# Antibody Fv mutations against a bacterial HTH cro/C1-type domain-containing protein

Target sequence: MITELNNKQQSKADKELAAYRLRQARIDAGYPTANHASVSFGWSIKTYLQHEEAKRPFNAETALKYSKAFKVSSVWLLGGNADV

Starting Fv, numbered sequentially along each chain: VH: QVQLPESGPRLVKPSETLSLTCSVSGESVSNTNSRWTWIRQHPGKGLEWIGNIAYNGHTNYSPSLKTRLTISIDTSKNQFYLRLNSATAADTAVYYCARQSVSVTESGTWVLQMDVWGQGTTVTVSS VL: DIVMTQSPLSLPVTPGEPASISCRSSQSLDDDDDGSDLDWYLQKPGQSPQLLIYLESNRASGVPDRFSGSGSGTYFTLKISRVEAEDVGVYYCMQSEDVQRTFGQGTKVEIK

A model of the two together, with the target as the first chain:
Amino acid sequence: MITELNNKQQSKADKELAAYRLRQARIDAGYPTANHASVSFGWSIKTYLQHEEAKRPFNAETALKYSKAFKVSSVWLLGGNADV
Amino acid sequence: QVQLPESGPRLVKPSETLSLTCSVSGESVSNTNSRWTWIRQHPGKGLEWIGNIAYNGHTNYSPSLKTRLTISIDTSKNQFYLRLNSATAADTAVYYCARQSVSVTESGTWVLQMDVWGQGTTVTVSS
Amino acid sequence: DIVMTQSPLSLPVTPGEPASISCRSSQSLDDDDDGSDLDWYLQKPGQSPQLLIYLESNRASGVPDRFSGSGSGTYFTLKISRVEAEDVGVYYCMQSEDVQRTFGQGTKVEIK
Repeated sequence: MITELNNKQQSKADKELAAYRLRQARIDAGYPTANHASVSFGWSIKTYLQHEEAKRPFNAETALKYSKAFKVSSVWLLGGNADV
Repeated sequence: QVQLPESGPRLVKPSETLSLTCSVSGESVSNTNSRWTWIRQHPGKGLEWIGNIAYNGHTNYSPSLKTRLTISIDTSKNQFYLRLNSATAADTAVYYCARQSVSVTESGTWVLQMDVWGQGTTVTVSS
Repeated sequence: DIVMTQSPLSLPVTPGEPASISCRSSQSLDDDDDGSDLDWYLQKPGQSPQLLIYLESNRASGVPDRFSGSGSGTYFTLKISRVEAEDVGVYYCMQSEDVQRTFGQGTKVEIK
């Protein structure tokens, strides 16, 4: 029970970090709103907002898509370090 | 009110390039809330999504047409275009342009939906 | 590509009776409280397609409440509670989960 609770807390923190980094990457890439980015690339607006609001985690494949669009590391988006 | 008349030659010879224009009125193609879409319908068959373009030139193409396909946009003329190289009889269809536009559900969910369609133009690829 | 498969392809109906059309996707469309990225279009005879349902279950502006959409995952249904003569045409599902949209084959609804 305690380990499962700690894992849920860790997973929630990871999802929130990824969402925060995604939002920052979008803004830094010159897309002032989530709708602007989603329309610009043709993404599902619903799904993109869920990722940016930490309502749904995104996987490595999706992170790669966002990393190409916003020109950031996909590993960094998912909460990792962007080491040189 | 947004309108999307399609135009271009109705007869295209095999191996030539199929070229169509969608003239947009009632809205700017520079609208950052819209994507501009081409769809076709072969005789007696269903709808086939071809591709779309945003005001900044970003395109998404159907994988089956990608190698022959160019979609482009001219914001000064308020138009977007379809070019399909090396036409064959299999490209005979009614061609539609459509707007994908941002909308919000009653529950507050944002969506990008094809809400306005042109009337369609028939293109025949034949000798 | 996400393949969309409709059933039936032809649906003869009697006015006043219900009708149901199914659509299956080759991959799960993401499902949540906000609805799946699955749309329905109607093409009436001699007309361009028009949006009928979006995000699985939301009616487009001006669409009567006899039309309803439901489903999740890979299986979706459009229902008409009481078919009217004006409802004839070809119905298409389309997934909008992928940037490369794909349509079902269409279901032709016609009066018996």

All structures and binding effects here were predicted; none were measured.

## Light p.Asp32Leu + p.Asp37Asn

On a quick pass, light p.Asp32Leu + p.Asp37Asn seemed to hurt predicted binding. In the parent (the best design so far, here the starting Fv), both CDR-L1 aspartates formed salt bridges with target Lys46, and they hydrogen-bonded to target Gln50 and Ser44, respectively. The candidate had no reliable pose, perhaps because it removed negative charge around that lysine.

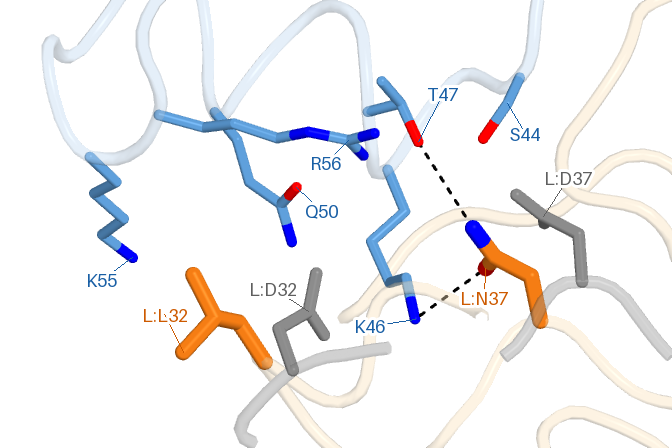
Light p.Asp32Leu + p.Asp37Asn near target Ser44, Lys46 and Gln50, with old side chains gray, new ones orange and target residues blue. In every panel, a dashed line is a polar contact in that particular model; only those that persist from model to model count as bonds in the text.

## Heavy p.Asn60Lys + light p.Glu97Gln

Once heavy p.Asn60Lys + light p.Glu97Gln was in the sequence, predicted affinity was about unchanged. Heavy position 60, in CDR-H2, traded a backbone hydrogen bond with target Phe41 for packing against target Gly42. Light position 97 lost only marginal contacts. Light Asp31 replaced Asp32 as a partner for target Lys46, suggesting that neighbouring acids could substitute for each other. The parent was kept.

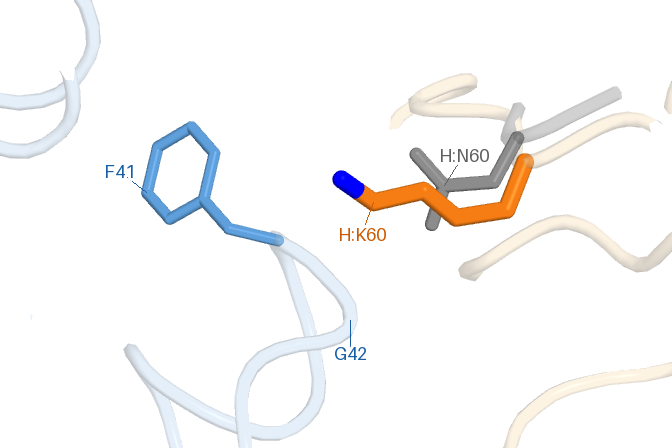
Heavy p.Asn60Lys near target Phe41 and Gly42.

## Heavy p.Thr32Tyr + p.Asn60Ile + light p.Asp37Asn

In the modelled complex, heavy p.Thr32Tyr + p.Asn60Ile + light p.Asp37Asn was roughly affinity-neutral. Heavy Tyr32, in CDR-H1, packed against target Asn35 and His36, and heavy Tyr55 gained contacts nearby. These gains may have offset the polar bonds lost at heavy 60 and light 37. The parent stayed.

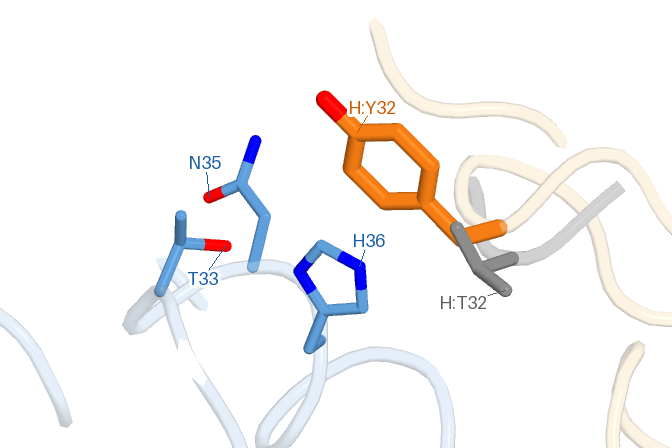
Heavy p.Thr32Tyr near target Asn35 and His36.

## Heavy p.Arg35Leu + p.Leu112Tyr

Against the target, heavy p.Arg35Leu + p.Leu112Tyr was predicted to perform far worse than the parent. Heavy Arg35 (CDR-H1) had hydrogen-bonded to the backbone of target Val39 and Ser40, while heavy Leu112 (CDR-H3) lay against target Val39 and Ile45. No dependable pose emerged. Lost bonds or crowding by tyrosine could each have contributed.

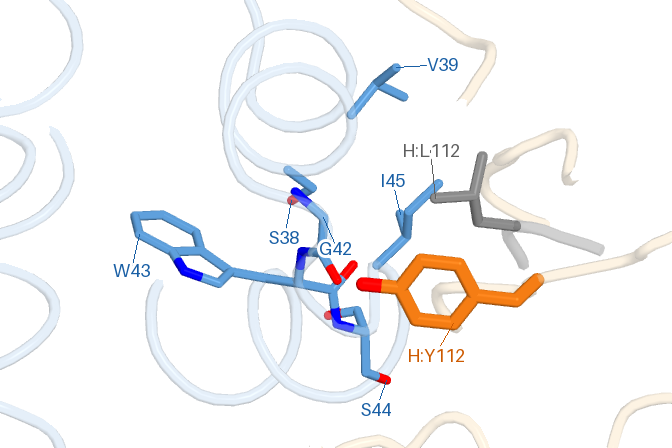
Heavy p.Leu112Tyr overlaid on the parent's pose, near target Val39 and Ile45.

## Heavy p.Ala54Ile

At first look, heavy p.Ala54Ile seemed to hurt predicted binding badly. The CDR-H2 alanine had sat against target Ser40, and with isoleucine the complex could not be modelled confidently. The site probably lacked room for a branched side chain.

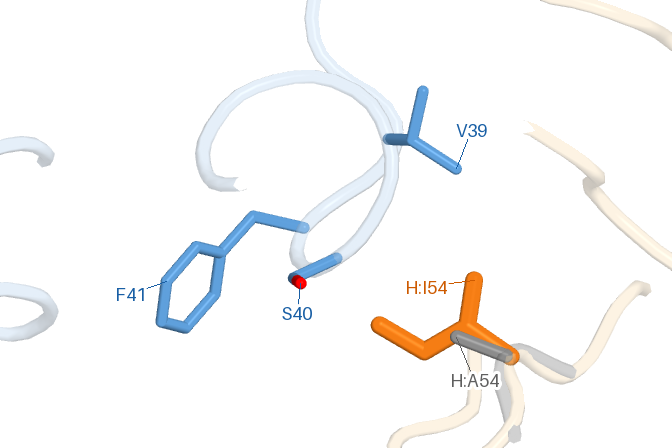
Heavy p.Ala54Ile overlaid on the parent's pose, near target Val39, Ser40 and Phe41.

## Light p.Asp37Glu

With light p.Asp37Glu in place, predicted affinity was higher, and this candidate became the parent. Glutamate kept the hydrogen bond to target Ser44 but packed against target Lys46 instead of forming a salt bridge. The longer side chain may have fitted better here, though the contacts did not clearly explain the gain.

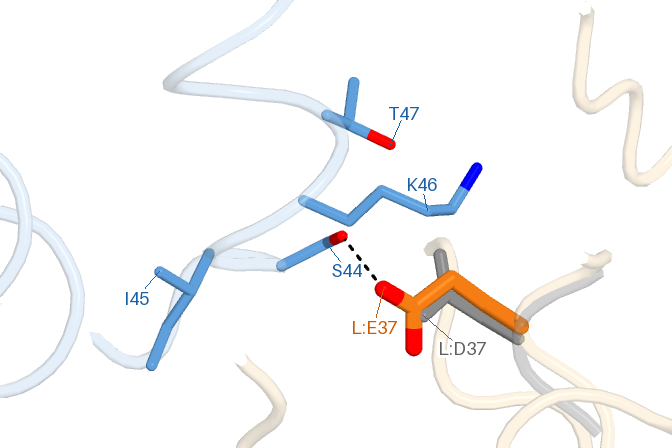
Light p.Asp37Glu near target Ser44 and Lys46.

## Heavy p.Ser34Tyr + p.Tyr55Met + light p.Leu55Ile

For the modelled complex, heavy p.Ser34Tyr + p.Tyr55Met + light p.Leu55Ile was strongly affinity-reducing, leaving no reliable pose. Methionine could not reproduce the hydrogen bond from heavy Tyr55 to target His36. The other mutations added bulk beside target Val39 and reshaped a CDR-L2 contact with target Lys46, so the cause remained unclear.

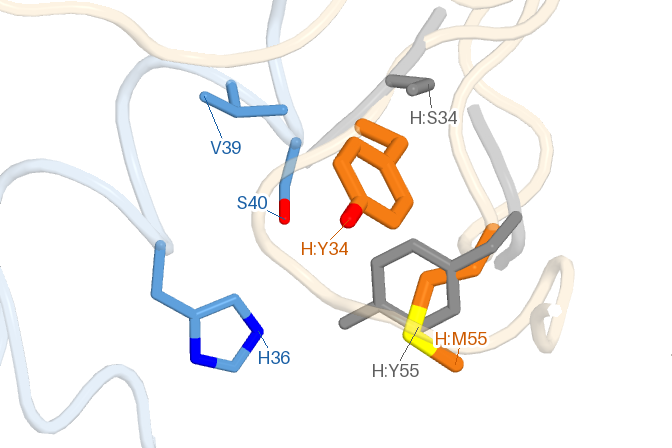
Heavy p.Ser34Tyr + p.Tyr55Met near target His36, Val39 and Ser40.

## Heavy p.Val102Asp + light p.Asp31Ser

Heavy p.Val102Asp + light p.Asp31Ser performed far worse than the parent in prediction, and its placement was uncertain. Heavy Val102 (CDR-H3) had rested on target Ile45, whereas light Asp31 only grazed target Lys46. Putting a charge against a hydrophobic residue was the likelier problem, although it was not tested alone.

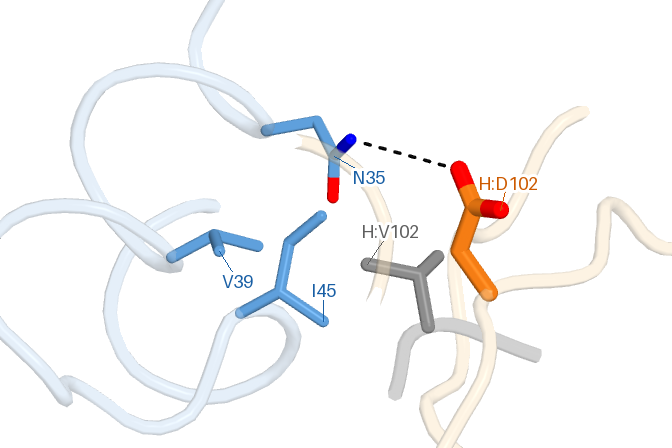
Heavy p.Val102Asp near target Val39 and Ile45.

## Heavy p.Tyr55Pro + p.Asn56Ser + p.Thr109Ser

A quick pass on heavy p.Tyr55Pro + p.Asn56Ser + p.Thr109Ser suggested much weaker predicted binding, with no trustworthy pose. Proline removed the group that bonded to target His36 and may have distorted CDR-H2. The serines shortened heavy Asn56, which had brushed target Tyr31 and Ser40, and heavy Thr109, which had packed against target Lys46.

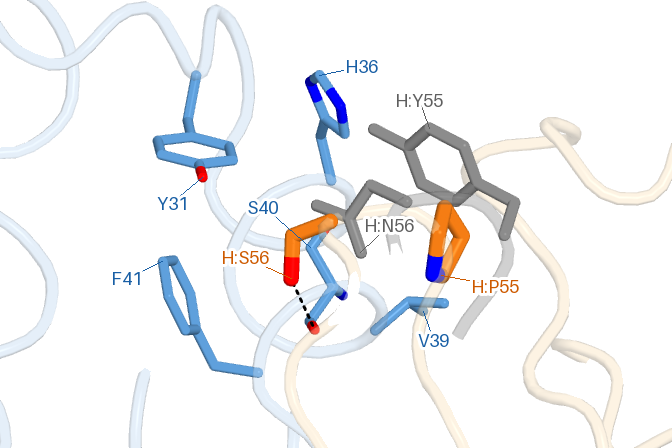
Heavy p.Tyr55Pro + p.Asn56Ser near target Tyr31, His36 and Ser40.

## Heavy p.Asn33Leu + p.Val111Ser + light p.Glu37Asp

Once heavy p.Asn33Leu + p.Val111Ser + light p.Glu37Asp was introduced, predicted affinity was lower. Light Asp37 regained its salt bridge with target Lys46, but heavy Ala54 lost its packing against target Ser40. Heavy positions 33 and 111 remained marginal contacts. The reversal of the earlier glutamate gain may have contributed.

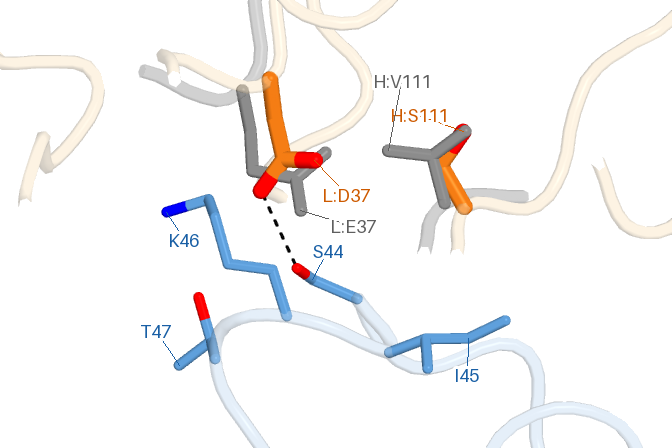
Light p.Glu37Asp and heavy p.Val111Ser near target Ser44, Ile45 and Lys46.

## Heavy p.Asn56His + p.Trp110Tyr

In the computed complex, heavy p.Asn56His + p.Trp110Tyr was affinity-enhancing, and both mutations were carried forward. Heavy His56 packed against target Ser40, which asparagine had only skimmed. In CDR-H3, the smaller ring at 110 kept target Ile45 and exchanged target Leu49 for Asn35. Either ring could have improved the fit.

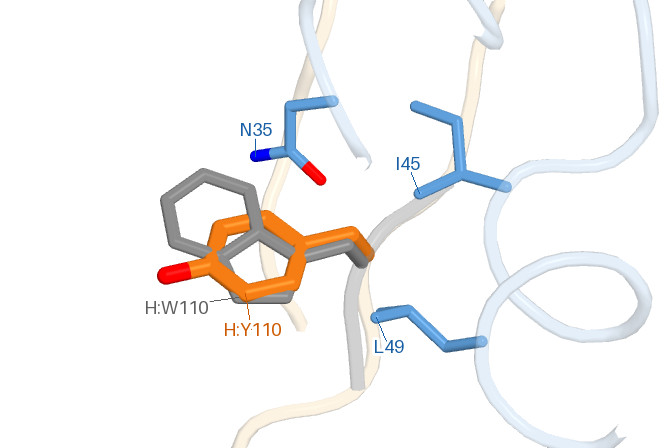
Heavy p.Trp110Tyr near target Asn35, Ile45 and Leu49.

## Light p.Leu29Phe + p.Val99Thr

Against the target, light p.Leu29Phe + p.Val99Thr was predicted to outperform the parent, and replaced it. Light position 29 made no stable target contact before or after. In CDR-L3, threonine packed against target Trp43 as the similarly shaped valine had. These contacts did not explain the improvement.

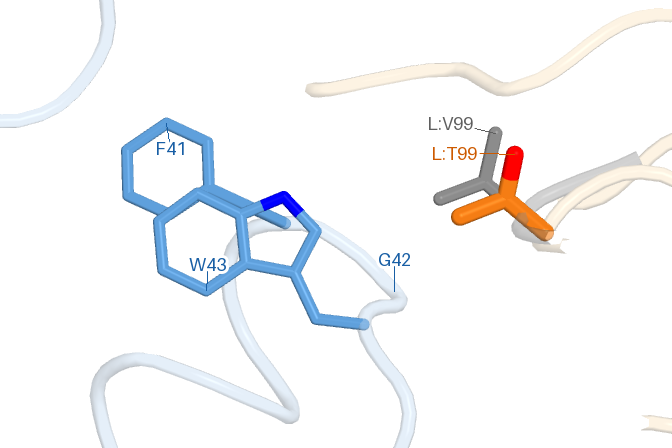
Light p.Val99Thr near target Gly42 and Trp43.

## Heavy p.Tyr110Phe + p.Leu112Tyr + light p.Glu37His

On first inspection, heavy p.Tyr110Phe + p.Leu112Tyr + light p.Glu37His seemed very damaging to predicted binding, and no pose was convincing. The candidate removed a hydroxyl near target Asn35, again enlarged heavy 112 beside target Val39, and took away an acid next to target Ser44 and Lys46. Their effects could not be separated.

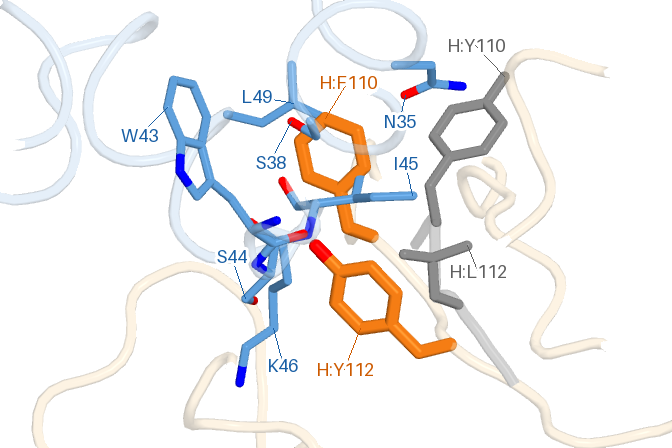
Heavy p.Tyr110Phe + p.Leu112Tyr overlaid on the parent's pose, near target Asn35, Ile45 and Leu49.

## Heavy p.Arg35Phe + p.Leu112Trp + light p.Glu97Leu

With heavy p.Arg35Phe + p.Leu112Trp + light p.Glu97Leu in the sequence, predicted affinity was much lower and the pose unresolved. Both heavy positions had contacted target Val39, so the new rings plausibly crowded it. Phenylalanine also lacked arginine's hydrogen-bond donors. Light Glu97 had made only slight contact with target Ser44.

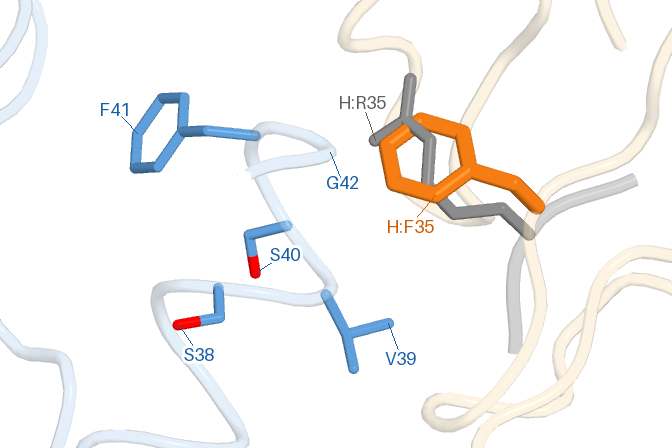
Heavy p.Arg35Phe near target Val39, Ser40 and Gly42.

## Heavy p.Arg35Leu + light p.Glu37Asp

For the modelled complex, heavy p.Arg35Leu + light p.Glu37Asp was affinity-enhancing, giving a new parent. Heavy Leu35 gave up the backbone hydrogen bonds and only grazed target Val39 and Gly42. Light Asp37 restored its salt bridge with target Lys46, and light Arg101 bonded to the backbone of target Gly42. Heavy Arg35 was therefore dispensable here, which cast suspicion on heavy p.Leu112Tyr in the earlier pairing.

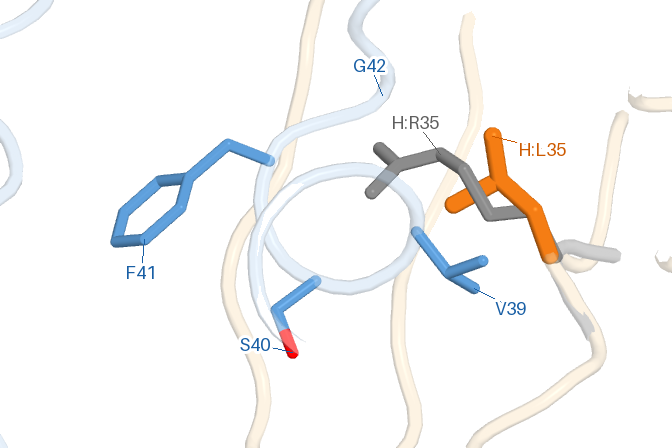
Heavy p.Arg35Leu near target Val39, Ser40 and Gly42.

## Heavy p.Val111Thr

Heavy p.Val111Thr was predicted to perform on par with the parent and was not adopted. Both side chains sat at the fringe of target Ile45, which may explain why a hydroxyl mattered little, even though heavy Leu112 lost its packing against target Val39.

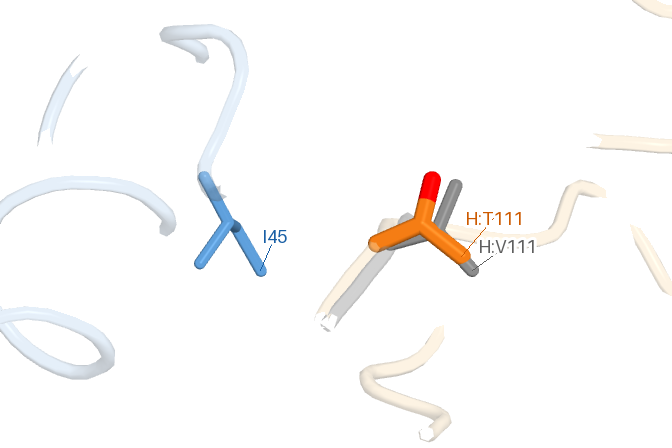
Heavy p.Val111Thr near target Ile45.

## Heavy p.Tyr55Ser + p.Val102Ile + light p.Leu55Arg

On a quick pass, heavy p.Tyr55Ser + p.Val102Ile + light p.Leu55Arg seemed to hurt predicted binding severely. Heavy Ile102 added contact with target Val39, but heavy Ser55 lost the bond to target His36. Light Arg55 placed a positive charge against target Lys46, possibly explaining why light Asp37 lost its salt bridge there.

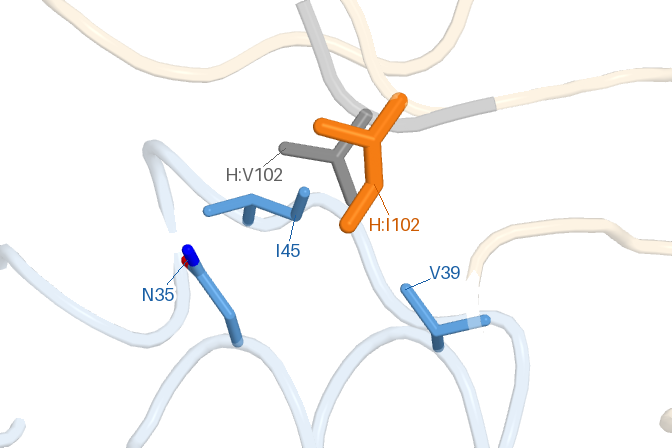
Heavy p.Val102Ile near target Val39 and Ile45.

## Heavy p.Asn33Leu + p.Gln100Ala + p.Val111Thr

Once heavy p.Asn33Leu + p.Gln100Ala + p.Val111Thr was added, predicted affinity was higher, and the candidate was kept. Heavy Leu33, unlike asparagine, packed against target Asn35, and heavy Tyr55 gained packing against target His36. Heavy position 100 still had no steady target contact. Since p.Val111Thr alone had been neutral, the gain probably involved the other mutations.

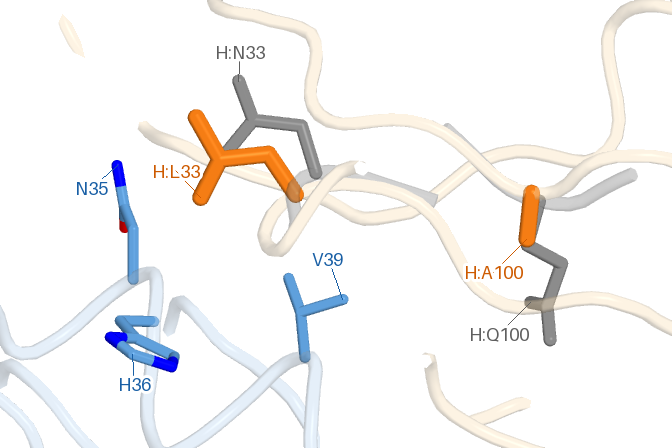
Heavy p.Asn33Leu + p.Gln100Ala near target Asn35, His36 and Val39.

## Final design and target preferences

That candidate was the best overall, with a confidently modelled interface and far better predicted binding than the start. It carried heavy p.Asn33Leu + p.Arg35Leu + p.Asn56His + p.Gln100Ala + p.Trp110Tyr + p.Val111Thr and light p.Leu29Phe + p.Val99Thr.

Final sequence: VH: QVQLPESGPRLVKPSETLSLTCSVSGESVSNTLSLWTWIRQHPGKGLEWIGNIAYHGHTNYSPSLKTRLTISIDTSKNQFYLRLNSATAADTAVYYCARASVSVTESGTYTLQMDVWGQGTTVTVSS VL: DIVMTQSPLSLPVTPGEPASISCRSSQSFDDDDDGSDLDWYLQKPGQSPQLLIYLESNRASGVPDRFSGSGSGTYFTLKISRVEAEDVGVYYCMQSEDTQRTFGQGTKVEIK

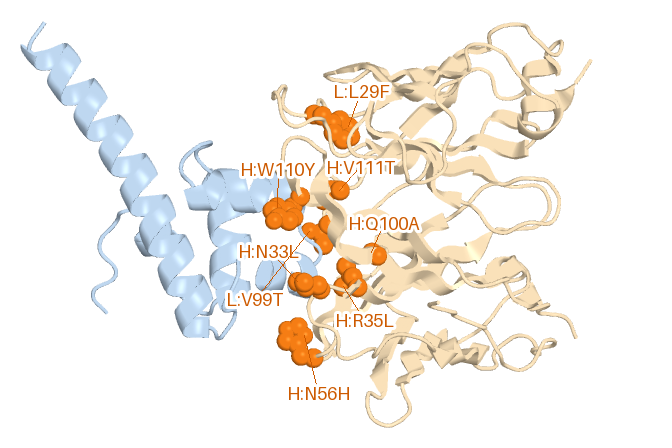
The final complex, with the target pale blue, the binder pale orange and side chains differing from the start as orange spheres.

The predictions favored an acidic CDR-L1 facing target Lys46 and Arg56: aspartates at light 30 and 32, and aspartate or glutamate at light 37, depending on the other mutations. Target Val39 and Ile45 suited medium hydrophobic side chains at heavy 102 and 112, with tyrosine at heavy 110. Along the helix bearing target His36 and Ser40, the preferred residues were a small alanine at heavy 54, a hydrogen-bonding tyrosine at heavy 55 and histidine at heavy 56.

The clearest thing to avoid was bulk at heavy 54, the only harmful mutation tested alone. Combined mutations also argued against aromatics at heavy 112, replacing heavy Tyr55, a charge against target Ile45, and stripping several acids from, or adding positive charge to, the surroundings of target Lys46.